The surface this nanobody covers is a patch of helix and loop, with both oily and polar side chains, on a putative zinc ribbon domain-containing protein from Daejeonella. None of the binders here has been made or assayed, so every structure and outcome is a computed prediction.

The target, possibly one domain of the full protein: MENKNLCQSCSMPIEIDHVKGSEIDGSKSSEYCMYCYENGAFKEPGMSLGQMISVVETQMEKMNLPLKLIEASINKIPKLSRWKI

The starting nanobody: QVQLQESGGGLVQAGGSLRLSCAASGQTSSINRFGWFRQAPGKEREFVALIIWDVGIAYYADSVQGRFTISRDNAETTVYLQMNSLKPEDTAVYYCAARLKNSTKSRDDYDYWGQGTQVTVSS

Modelled complex:
């Protein structure tokens, strides 16, 4: 795996504290980003894997990121902890 | 108008490290993102790393993931590329590039480019 410091929901890098999600006690999540996780819970708990992939792809495309980078990021999502059975 | 100046290139043995710097000057408040690219002789320029300026989130090419780290210094409008565990295939001219918030450039292009700094990794 190329980057071990990824949000385990959406694959966004979370190396920087201010992009980490929050636990219920206000501490920073070590597993999830602030767009996916807040106050100890997922912000969109009913979201499907396919919906997450679509959201991530759309957001990265809006940012005009390199296409190979977008492909690499969305290909990691099914393997992330949130989505493993 | 933005000017980019790379520094820190040089000759290093395989397994070694180098730290590149890219100092930006001029109208730098409009920059949305910085990127590092490299070009070896006879090859196309390839993406190495980028940093999204406002939030500090960094992305890397697969070939350098885990070995290179891009970082920023907001106060000096300077971007760094820490290159560890260097390999002979990392030999290239490394370019810093800046993309504006209102850029009309294509997805893989940038508004301003530095002149490049040579990195040579001997085996």
């Amino acid at each position: 795996m190329e980057n071990k410091n990824l949000c385990q929901s959406c694959s966004m890098p979370i190396e920087i504290d201010h992009v980490k999600g929050s636990e219920i006690d206000g501490s920073k999540s070590s597993e999830y980003c602030m767009y996916c996780y807040e106050n100890g819970a997922f912000k969109e708990p009913g979201m499907s894997l396919g919906q997450m992939i679509s959201v991530v792809e759309t957001q990265m495309e809006k940012m005009n990121l390199p296409l190979k980078l977008i492909e690499a990021s969305i290909n990691k999502i099914p393997k992330l902890s949130r989505w493993k059975i | 108008q933005v000017q980019l100046q790379e520094s820190g290139g040089g000759l290093v043995q395989a397994g070694g490290s180098l730290r590149l710097s890219c100092a930006a000057s001029g109208q730098t408040s409009s920059i949305n993102r910085f990127g590092w690219f490299r070009q070896a002789p006879g090859k196309e320029r390839e993406f190495v790393a980028l940093i999204i300026w406002d939030v500090g989130i960094a992305y890397y090419a697969d070939s350098v993931q885990g070995r290179f780290t891009i970082s920023r210094d907001n106060a000096e409008t300077t971007v760094y590329l820490q290159m560890n565990s260097l390999k002979p295939e990392d030999t290239a001219v490394y370019y810093c590039a800046a993309r504006l918030k209102n850029s009309t450039k294509s997805r893989d292009d940038y508004d301003y480019w530095g002149q490049g700094t040579q990195v040579t990794v001997s085996s």

Residues are numbered sequentially along each chain, without an antibody numbering scheme. Every edit is to the binder, and each mutant is compared with the parent, the best design up to that point.

## Tryptophan at 33

What does Arg33Trp do in CDR1? It is predicted to stabilize the complex. The arginine hydrogen-bonds to the backbone of the target's Met63 and Asn64; tryptophan keeps those bonds and also packs against Leu65 and Pro66. A ring that both donates a hydrogen bond and covers nonpolar surface probably suits this loop. Elsewhere, the binder's Phe47 and Leu50 reach the target's Leu69 and its Asp62 forms a salt bridge with Lys76, though its Arg107 loses contacts. This mutant becomes the parent.

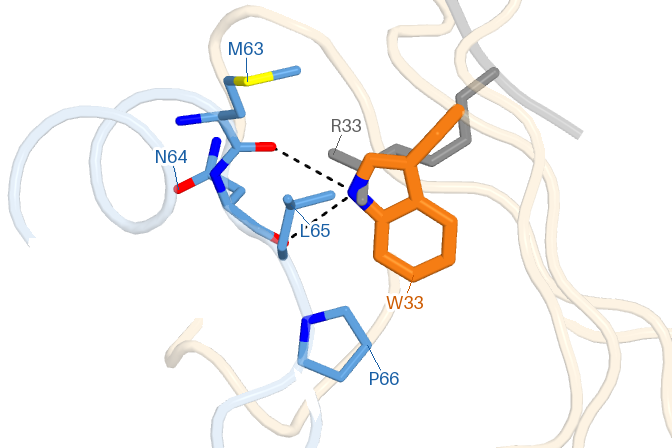
Arg33Trp beside the target's Met63, Asn64, Leu65 and Pro66, with the old side chain gray, the new one orange and target residues blue. Here and below, any dashes link polar atoms that lie close in one sampled model; the text follows the consensus of the predictions, so the two can differ.

## Aspartate at 59, leucine at 103

How does Tyr59Asp+Ser103Leu fare, with edits in CDR2 and CDR3? It is strongly disfavored by the calculation, which finds no reliable way to place it on the target. In the parent, Tyr59 rests on the target's Pro13 and Leu69, while Ser103 has no lasting contact. Putting a short, charged side chain on that oily surface is the likelier problem, but the edits are not separated.

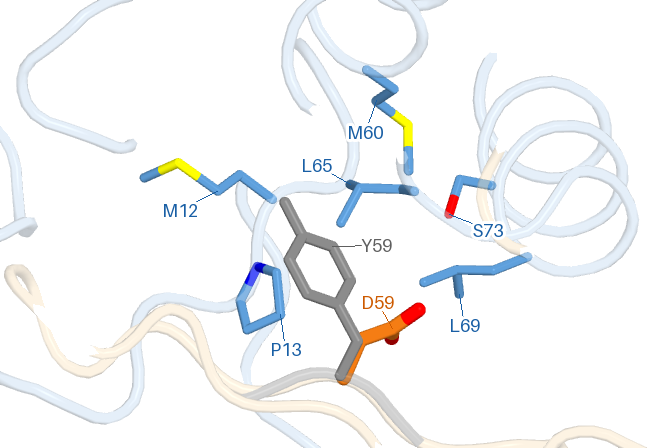
Tyr59Asp, laid onto the parent's pose, near the target's Pro13, Met60, Leu65 and Leu69.

## Lysine at 32, tyrosine at 33

What comes of Asn32Lys+Trp33Tyr, a pair of CDR1 neighbors? The mutant comes out behind in the prediction. Lys32 keeps the hydrogen bond to the target's Met63 backbone and adds packing there. Tyr33 stays with Asn64 and Leu65 but loses tryptophan's bond to Met63 and its contact with Pro66, which may outweigh anything the lysine adds.

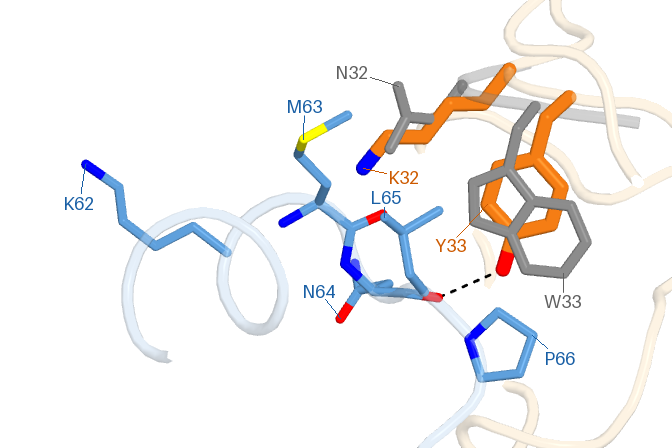
Asn32Lys+Trp33Tyr with the target's loop region from Lys62 to Pro66.

## Leucine at 33, histidine at 99

How does Trp33Leu+Arg99His compare with the parent? It underperforms in silico. In CDR3, histidine packs against the target's Asn64 as arginine does. Leu33 touches only Leu65, and its side chain cannot hydrogen-bond to the target's backbone, so suspicion falls mainly there. The binder's Asp62 also loses its salt bridge to Lys76.

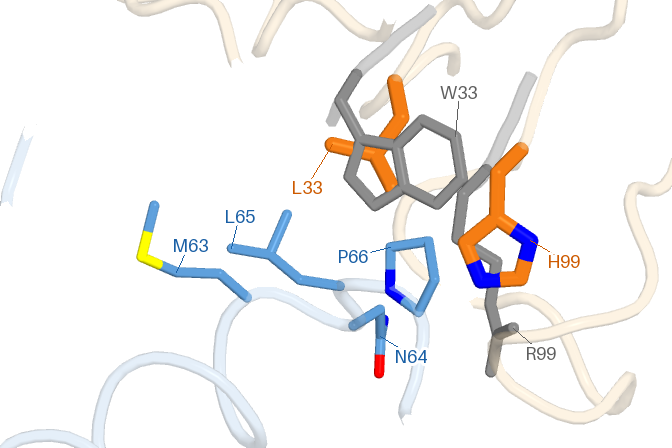
Trp33Leu+Arg99His near the target's Met63, Asn64, Leu65 and Pro66.

## Glutamine at 32

Does the extra methylene of Asn32Gln matter? The edit is predicted to improve binding. Asparagine hydrogen-bonds to the backbone of the target's Met63, whereas glutamine packs against that residue instead. The longer neutral side chain may fit better beside the methionine, even at the price of a hydrogen bond. Gln32 joins Trp33 in the parent.

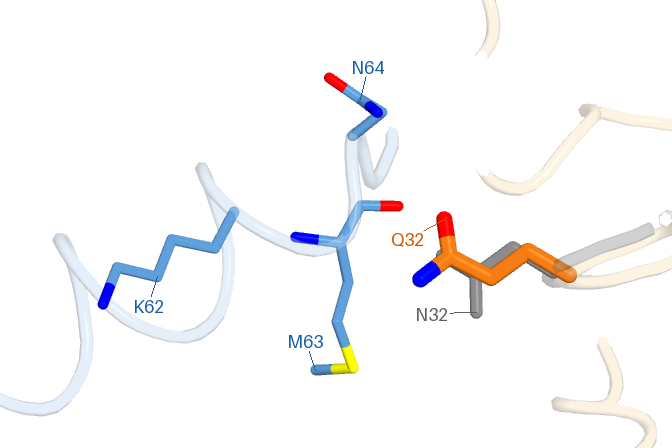
Asn32Gln beside the target's Lys62, Met63 and Asn64.

## Arginine at 105

What follows from Lys105Arg, an exchange of positive charges in CDR3? The prediction is essentially unchanged. Neither side chain holds a steady contact with the target, so the exchange seems to have little to act on in this parent, which stays as it is.

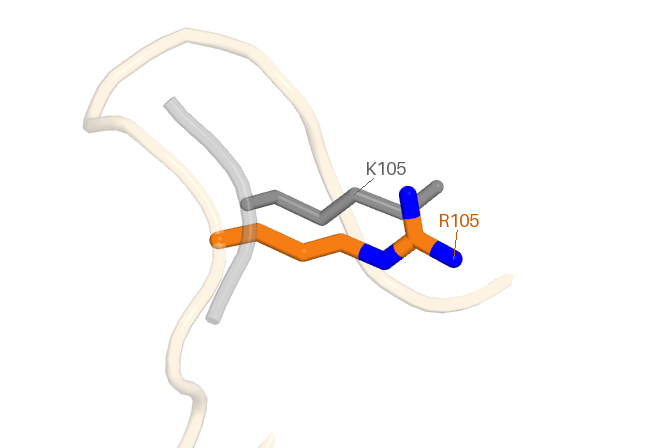
Lys105Arg, with no target residue close enough to be drawn.

## Methionine at 110

And Tyr110Met, farther along CDR3? It comes out about level in the prediction. The tyrosine only grazes the target's Asn64 and Pro66, and methionine makes no lasting contact. The binder's Phe37 leaves Pro66 and its Arg99 loses a hydrogen bond to Asn64, apparently at little cost. The parent keeps Tyr110.

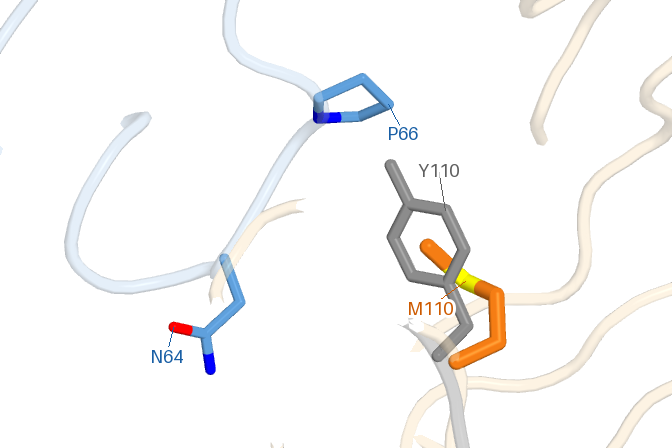
Tyr110Met near the target's Asn64 and Pro66.

## Isoleucine at 56

What happens when Gly56Ile adds a side chain to CDR2? It is predicted to destabilize the complex. Glycine just brushes the target's Ile16; isoleucine packs against His18, but the binder's neighboring Ile57 comes off Pro13. A branched residue may restrict or shift the loop, trading a useful contact for a poorer one.

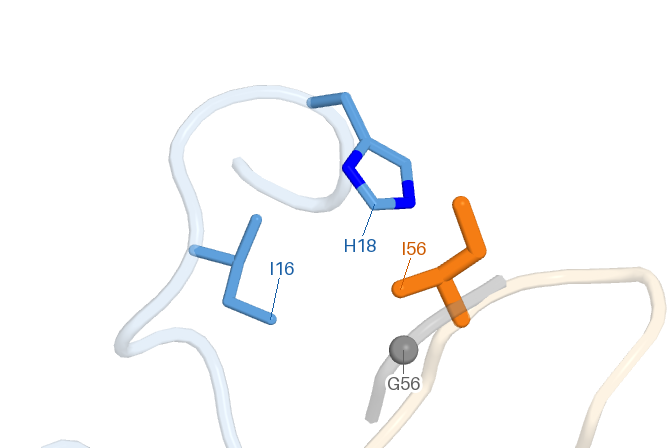
Gly56Ile beside the target's Ile16 and His18.

## Serine at 55, arginine at 106

How does Val55Ser+Ser106Arg do, with edits in CDR2 and CDR3? It outperforms the parent in silico. Residue 55 hydrogen-bonds to the target's His18 through its own backbone both before and after the edit. Ser106 has no steady contact, and Arg106 only skims Asn64. These small differences do not explain the gain or show which edit supplies it. Both are carried forward.

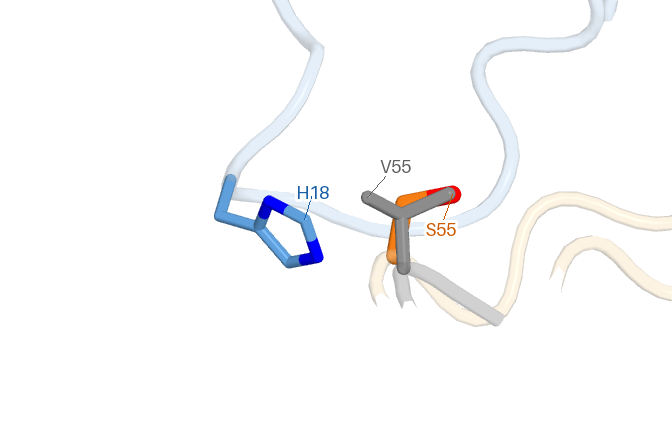
Val55Ser beside the target's His18.

## Glutamate at 32, serine at 106

What is the effect of Gln32Glu+Arg106Ser? The pair is disfavored by the calculation. Glutamate packs on the target's Met63 as glutamine does, and returning to Ser106 removes only a glancing contact with Asn64. Both edits make the binder more negative, which might matter near the target's Glu61, but the contacts give no clear explanation.

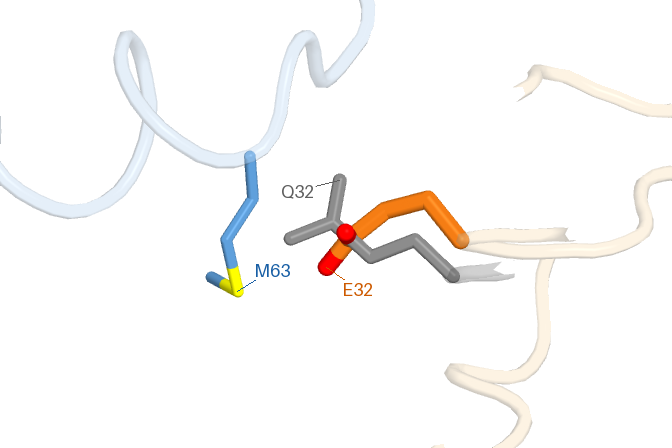
Gln32Glu beside the target's Met63.

## Tyrosine at 50, threonine at 56

Where does Leu50Tyr+Gly56Thr leave the design? It comes out far behind in the prediction. Leu50 nestles against the target's Leu65, Pro66 and Leu69, and tyrosine loses Leu65. The binder's Phe37 and Phe47 also leave Pro66, and Trp33 loses its bond to Met63, suggesting that the larger ring crowds this hydrophobic cluster. Thr56 only brushes Ile16 and His18, but it is branched like the earlier isoleucine and may share the blame.

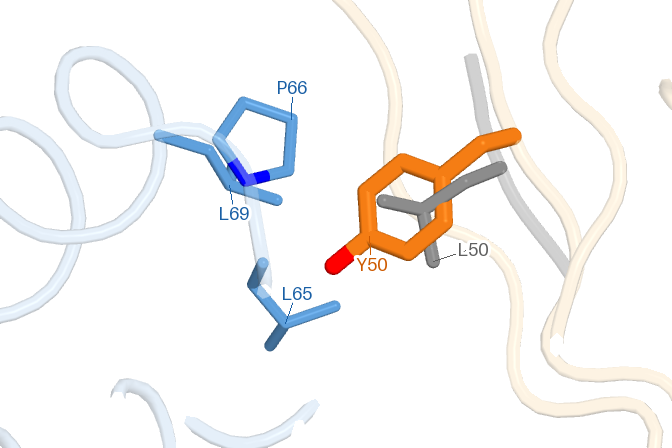
Leu50Tyr against the target's Leu65, Pro66 and Leu69.

## Tyrosine at 33

What does Trp33Tyr do by itself? It is predicted to impair binding. Tyrosine still covers the target's Leu65 and Pro66, but its hydrogen bond goes to the backbone of Asn64 instead of Met63. The binder's Gln32 switches from packing on Met63 to hydrogen-bonding with it, and Phe37 and Phe47 lose Pro66. With only one edit involved, the preference for tryptophan is clear; its shape probably seats the neighboring residues better.

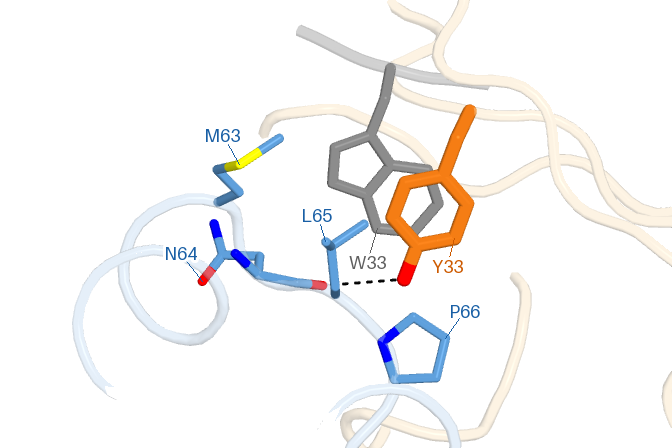
Trp33Tyr with the target's Met63, Asn64, Leu65 and Pro66.

## Phenylalanine at 33, leucine at 107

How about Trp33Phe+Arg107Leu, in CDR1 and CDR3? This mutant is predicted to destabilize the complex severely. Phenylalanine packs on the target's Asn64 and Leu65, but it has no side-chain donor for the Met63 backbone and misses Pro66. Leu107 keeps arginine's contact with Leu67 and adds Asn64, while removing a positive charge. Losing tryptophan probably contributes, though the shares are unknown.

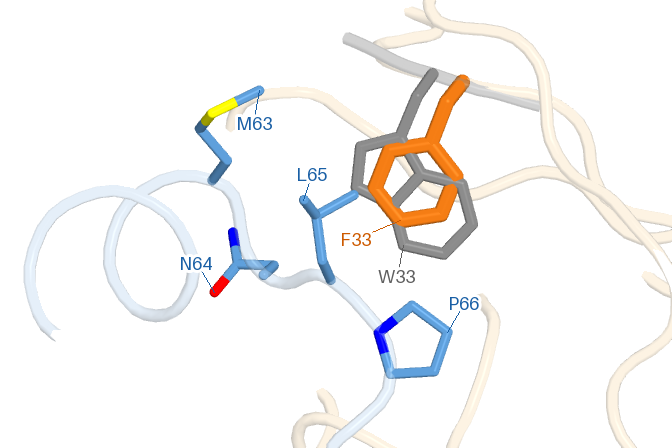
Trp33Phe with the target's Met63, Asn64, Leu65 and Pro66.

## Leucine at 33, glycine at 108

What results from Trp33Leu+Asp108Gly? It underperforms by a wide margin in silico. Leu33 again touches only the target's Leu65. In CDR3, Asp108 hydrogen-bonds to the backbone of Leu67, whereas glycine makes a backbone-to-backbone bond with Asn64. The binder's Phe37 and Phe47 lose Pro66 too. Giving up polar anchors on both sides of that proline may account for the large drop.

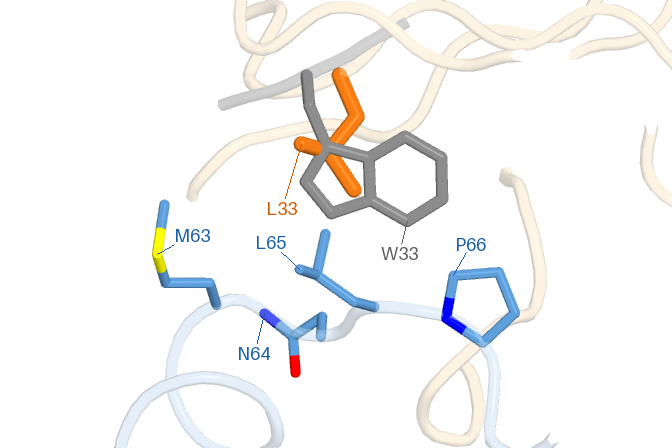
Trp33Leu with the target's Met63, Asn64, Leu65 and Pro66.

## Proline at 104, arginine at 105

What does Thr104Pro+Lys105Arg do to CDR3? The pair is favored by the calculation. Neither threonine nor proline at 104 holds on to the target. Lys105 only grazes Asn64, but Arg105 lies against Glu61, Lys62 and Asn64 and forms a salt bridge with Glu61. The binder's Tyr110 now packs on Asn64 as well.

Lys105Arg alone made no real difference in an earlier parent, so proline, which restricts the backbone, may hold the loop where the arginine can reach. Ser55 and Arg106 have also arrived since then and could play a part. Both new edits enter the parent.

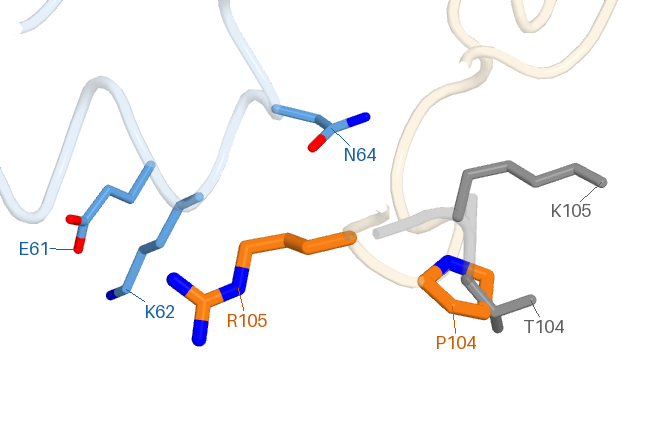
Thr104Pro+Lys105Arg near the target's Glu61, Lys62 and Asn64, with the old binder laid onto the new pose.

## Methionine at 52, leucine at 55

How does CDR2 respond to Ile52Met+Ser55Leu? The mutant comes out behind in the prediction. Ile52 lightly touches the target's Met63 and Leu65, while methionine packs on Met63; Leu55 retains the backbone bond to His18. The losses appear in CDR3, where Arg105 leaves Glu61 and Asn64. The broken salt bridge may explain the result, though how these edits cause it is unclear.

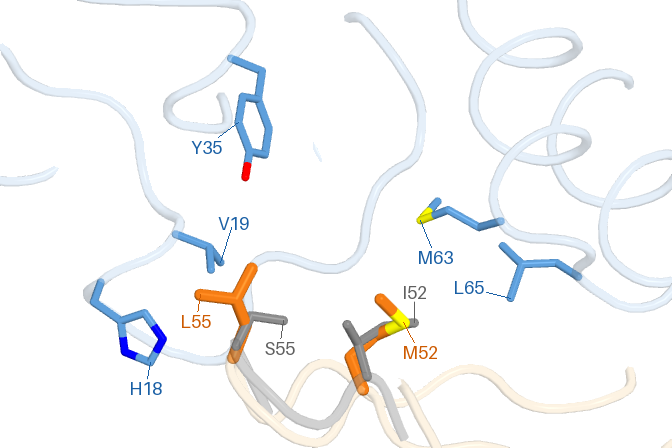
Ile52Met+Ser55Leu among the target's His18, Val19, Tyr35, Met63 and Leu65.

## Phenylalanine at 110

Does removing a hydroxyl with Tyr110Phe make a difference? It is predicted to impair binding. The ring moves from the target's Asn64 to Pro66, and the backbones of the binder's Arg106 and Asp109 lose their hydrogen bonds to Asn64. Arg105 stops packing on Glu61 and gains contacts with Asn64, Leu65 and Leu67. Methionine was tolerated at 110 when the tyrosine hardly met the target, so Tyr110 seems to matter specifically in the present arrangement of CDR3.

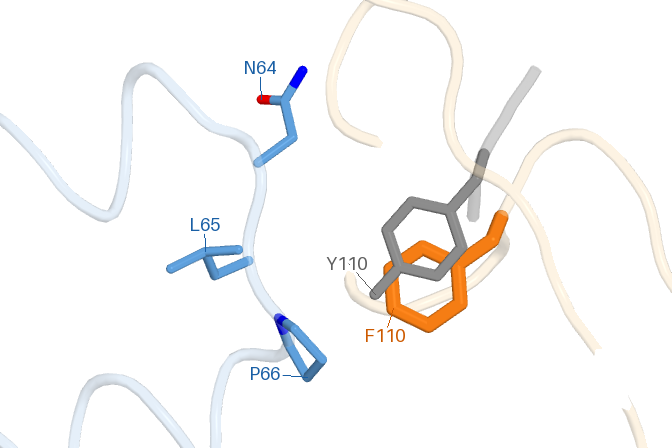
Tyr110Phe near the target's Asn64, Leu65 and Pro66.

## Glutamine at 105, asparagine at 109

What if Arg105Gln+Asp109Asn replaces opposite charges in CDR3 with amides? The calculation disfavors it. Gln105 keeps none of arginine's contacts, including the salt bridge to the target's Glu61, and Asn109 loses the backbone bond to Asn64. The binder's Arg106 and Tyr110 let go of Asn64 too. Although Arg107 reaches Glu61, the loop appears to have loosened, and either edit could be responsible.

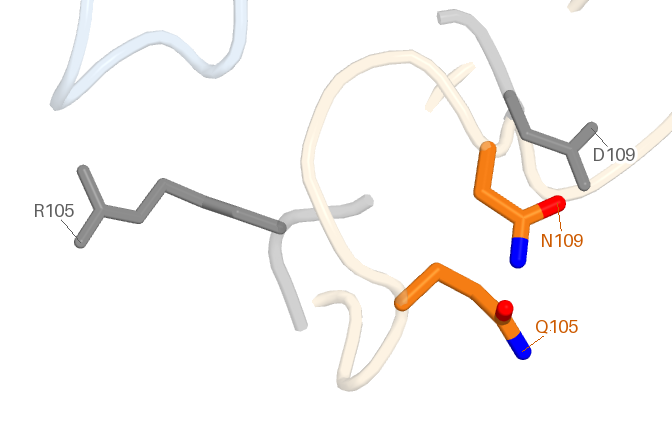
Arg105Gln+Asp109Asn, with the old binder laid onto the new pose and no target residue close enough to be drawn.

## Isoleucine at 55, glutamate at 108

How does Ser55Ile+Asp108Glu turn out? It underperforms the parent in silico. Ile55 keeps the backbone bond to the target's His18. Asp108 packs on Leu67 and hydrogen-bonds to its backbone, but the longer glutamate does neither, and the binder's Arg105, Arg106 and Asp109 lose contact with Asn64. Aspartate's short reach may be what fits here, although a cost from Ile55 cannot be excluded.

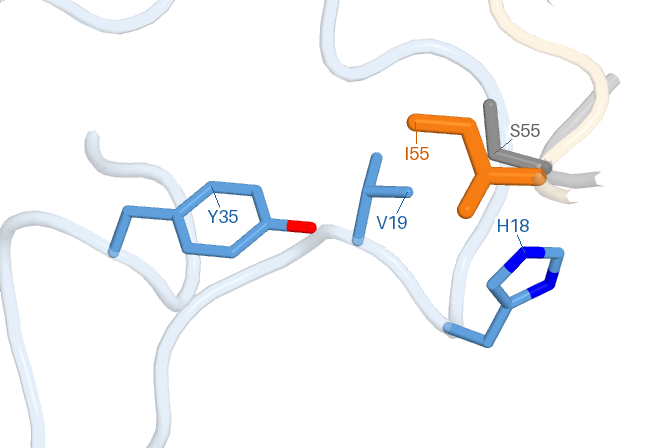
Ser55Ile near the target's His18, Val19 and Tyr35.

## What the target asks of a binder

The best design carries Asn32Gln+Arg33Trp+Val55Ser+Thr104Pro+Lys105Arg+Ser106Arg. It comes out far ahead of the starting nanobody in the prediction, and its interface is modelled with confidence.

Its sequence: QVQLQESGGGLVQAGGSLRLSCAASGQTSSIQWFGWFRQAPGKEREFVALIIWDSGIAYYADSVQGRFTISRDNAETTVYLQMNSLKPEDTAVYYCAARLKNSPRRRDDYDYWGQGTQVTVSS

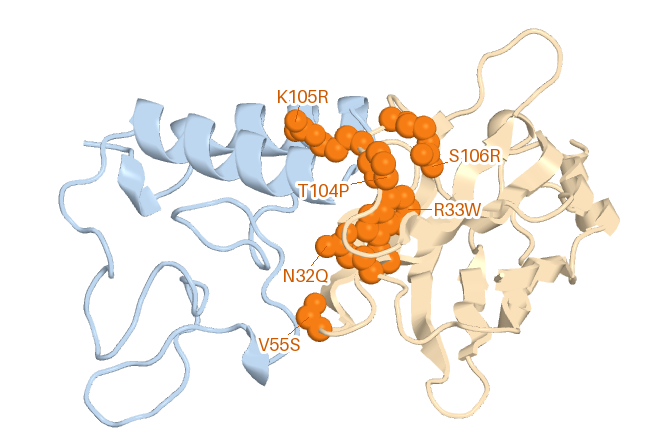
The whole final complex, with the target pale blue, the binder pale orange and the side chains that differ from the start as orange spheres.

The predictions favor a binder that wraps the target's stretch from Glu61 to Leu69, covering its oily side chains while hydrogen-bonding to its backbone. Tryptophan at 33 does both, at Leu65 and Met63, and neutral Gln32 packs on Met63 beside it. These are the gains traced to single edits. The binder's Phe37, Phe47 and Leu50 supply hydrophobic cover around Pro66, while Ile57 and Tyr59 extend it to Pro13. Position 55 meets His18 through its backbone, and serine suffices there.

In CDR3, the predictions favor Arg105 accompanied by Pro104, with a salt bridge to the target's Glu61. They also favor keeping short, acidic Asp108 at Leu67, and Arg106, Asp109 and Tyr110 around Asn64.

The clearest things to avoid, by the calculation, are tyrosine at 33, isoleucine at 56 and, in this arrangement of CDR3, phenylalanine at 110. Paired edits also caution against leucine or phenylalanine at 33, a bulky ring at 50, aspartate at 59, and changes to Arg105 or Asp108. An added contact is not enough for a predicted gain, so check what the rest of the interface gives up for it.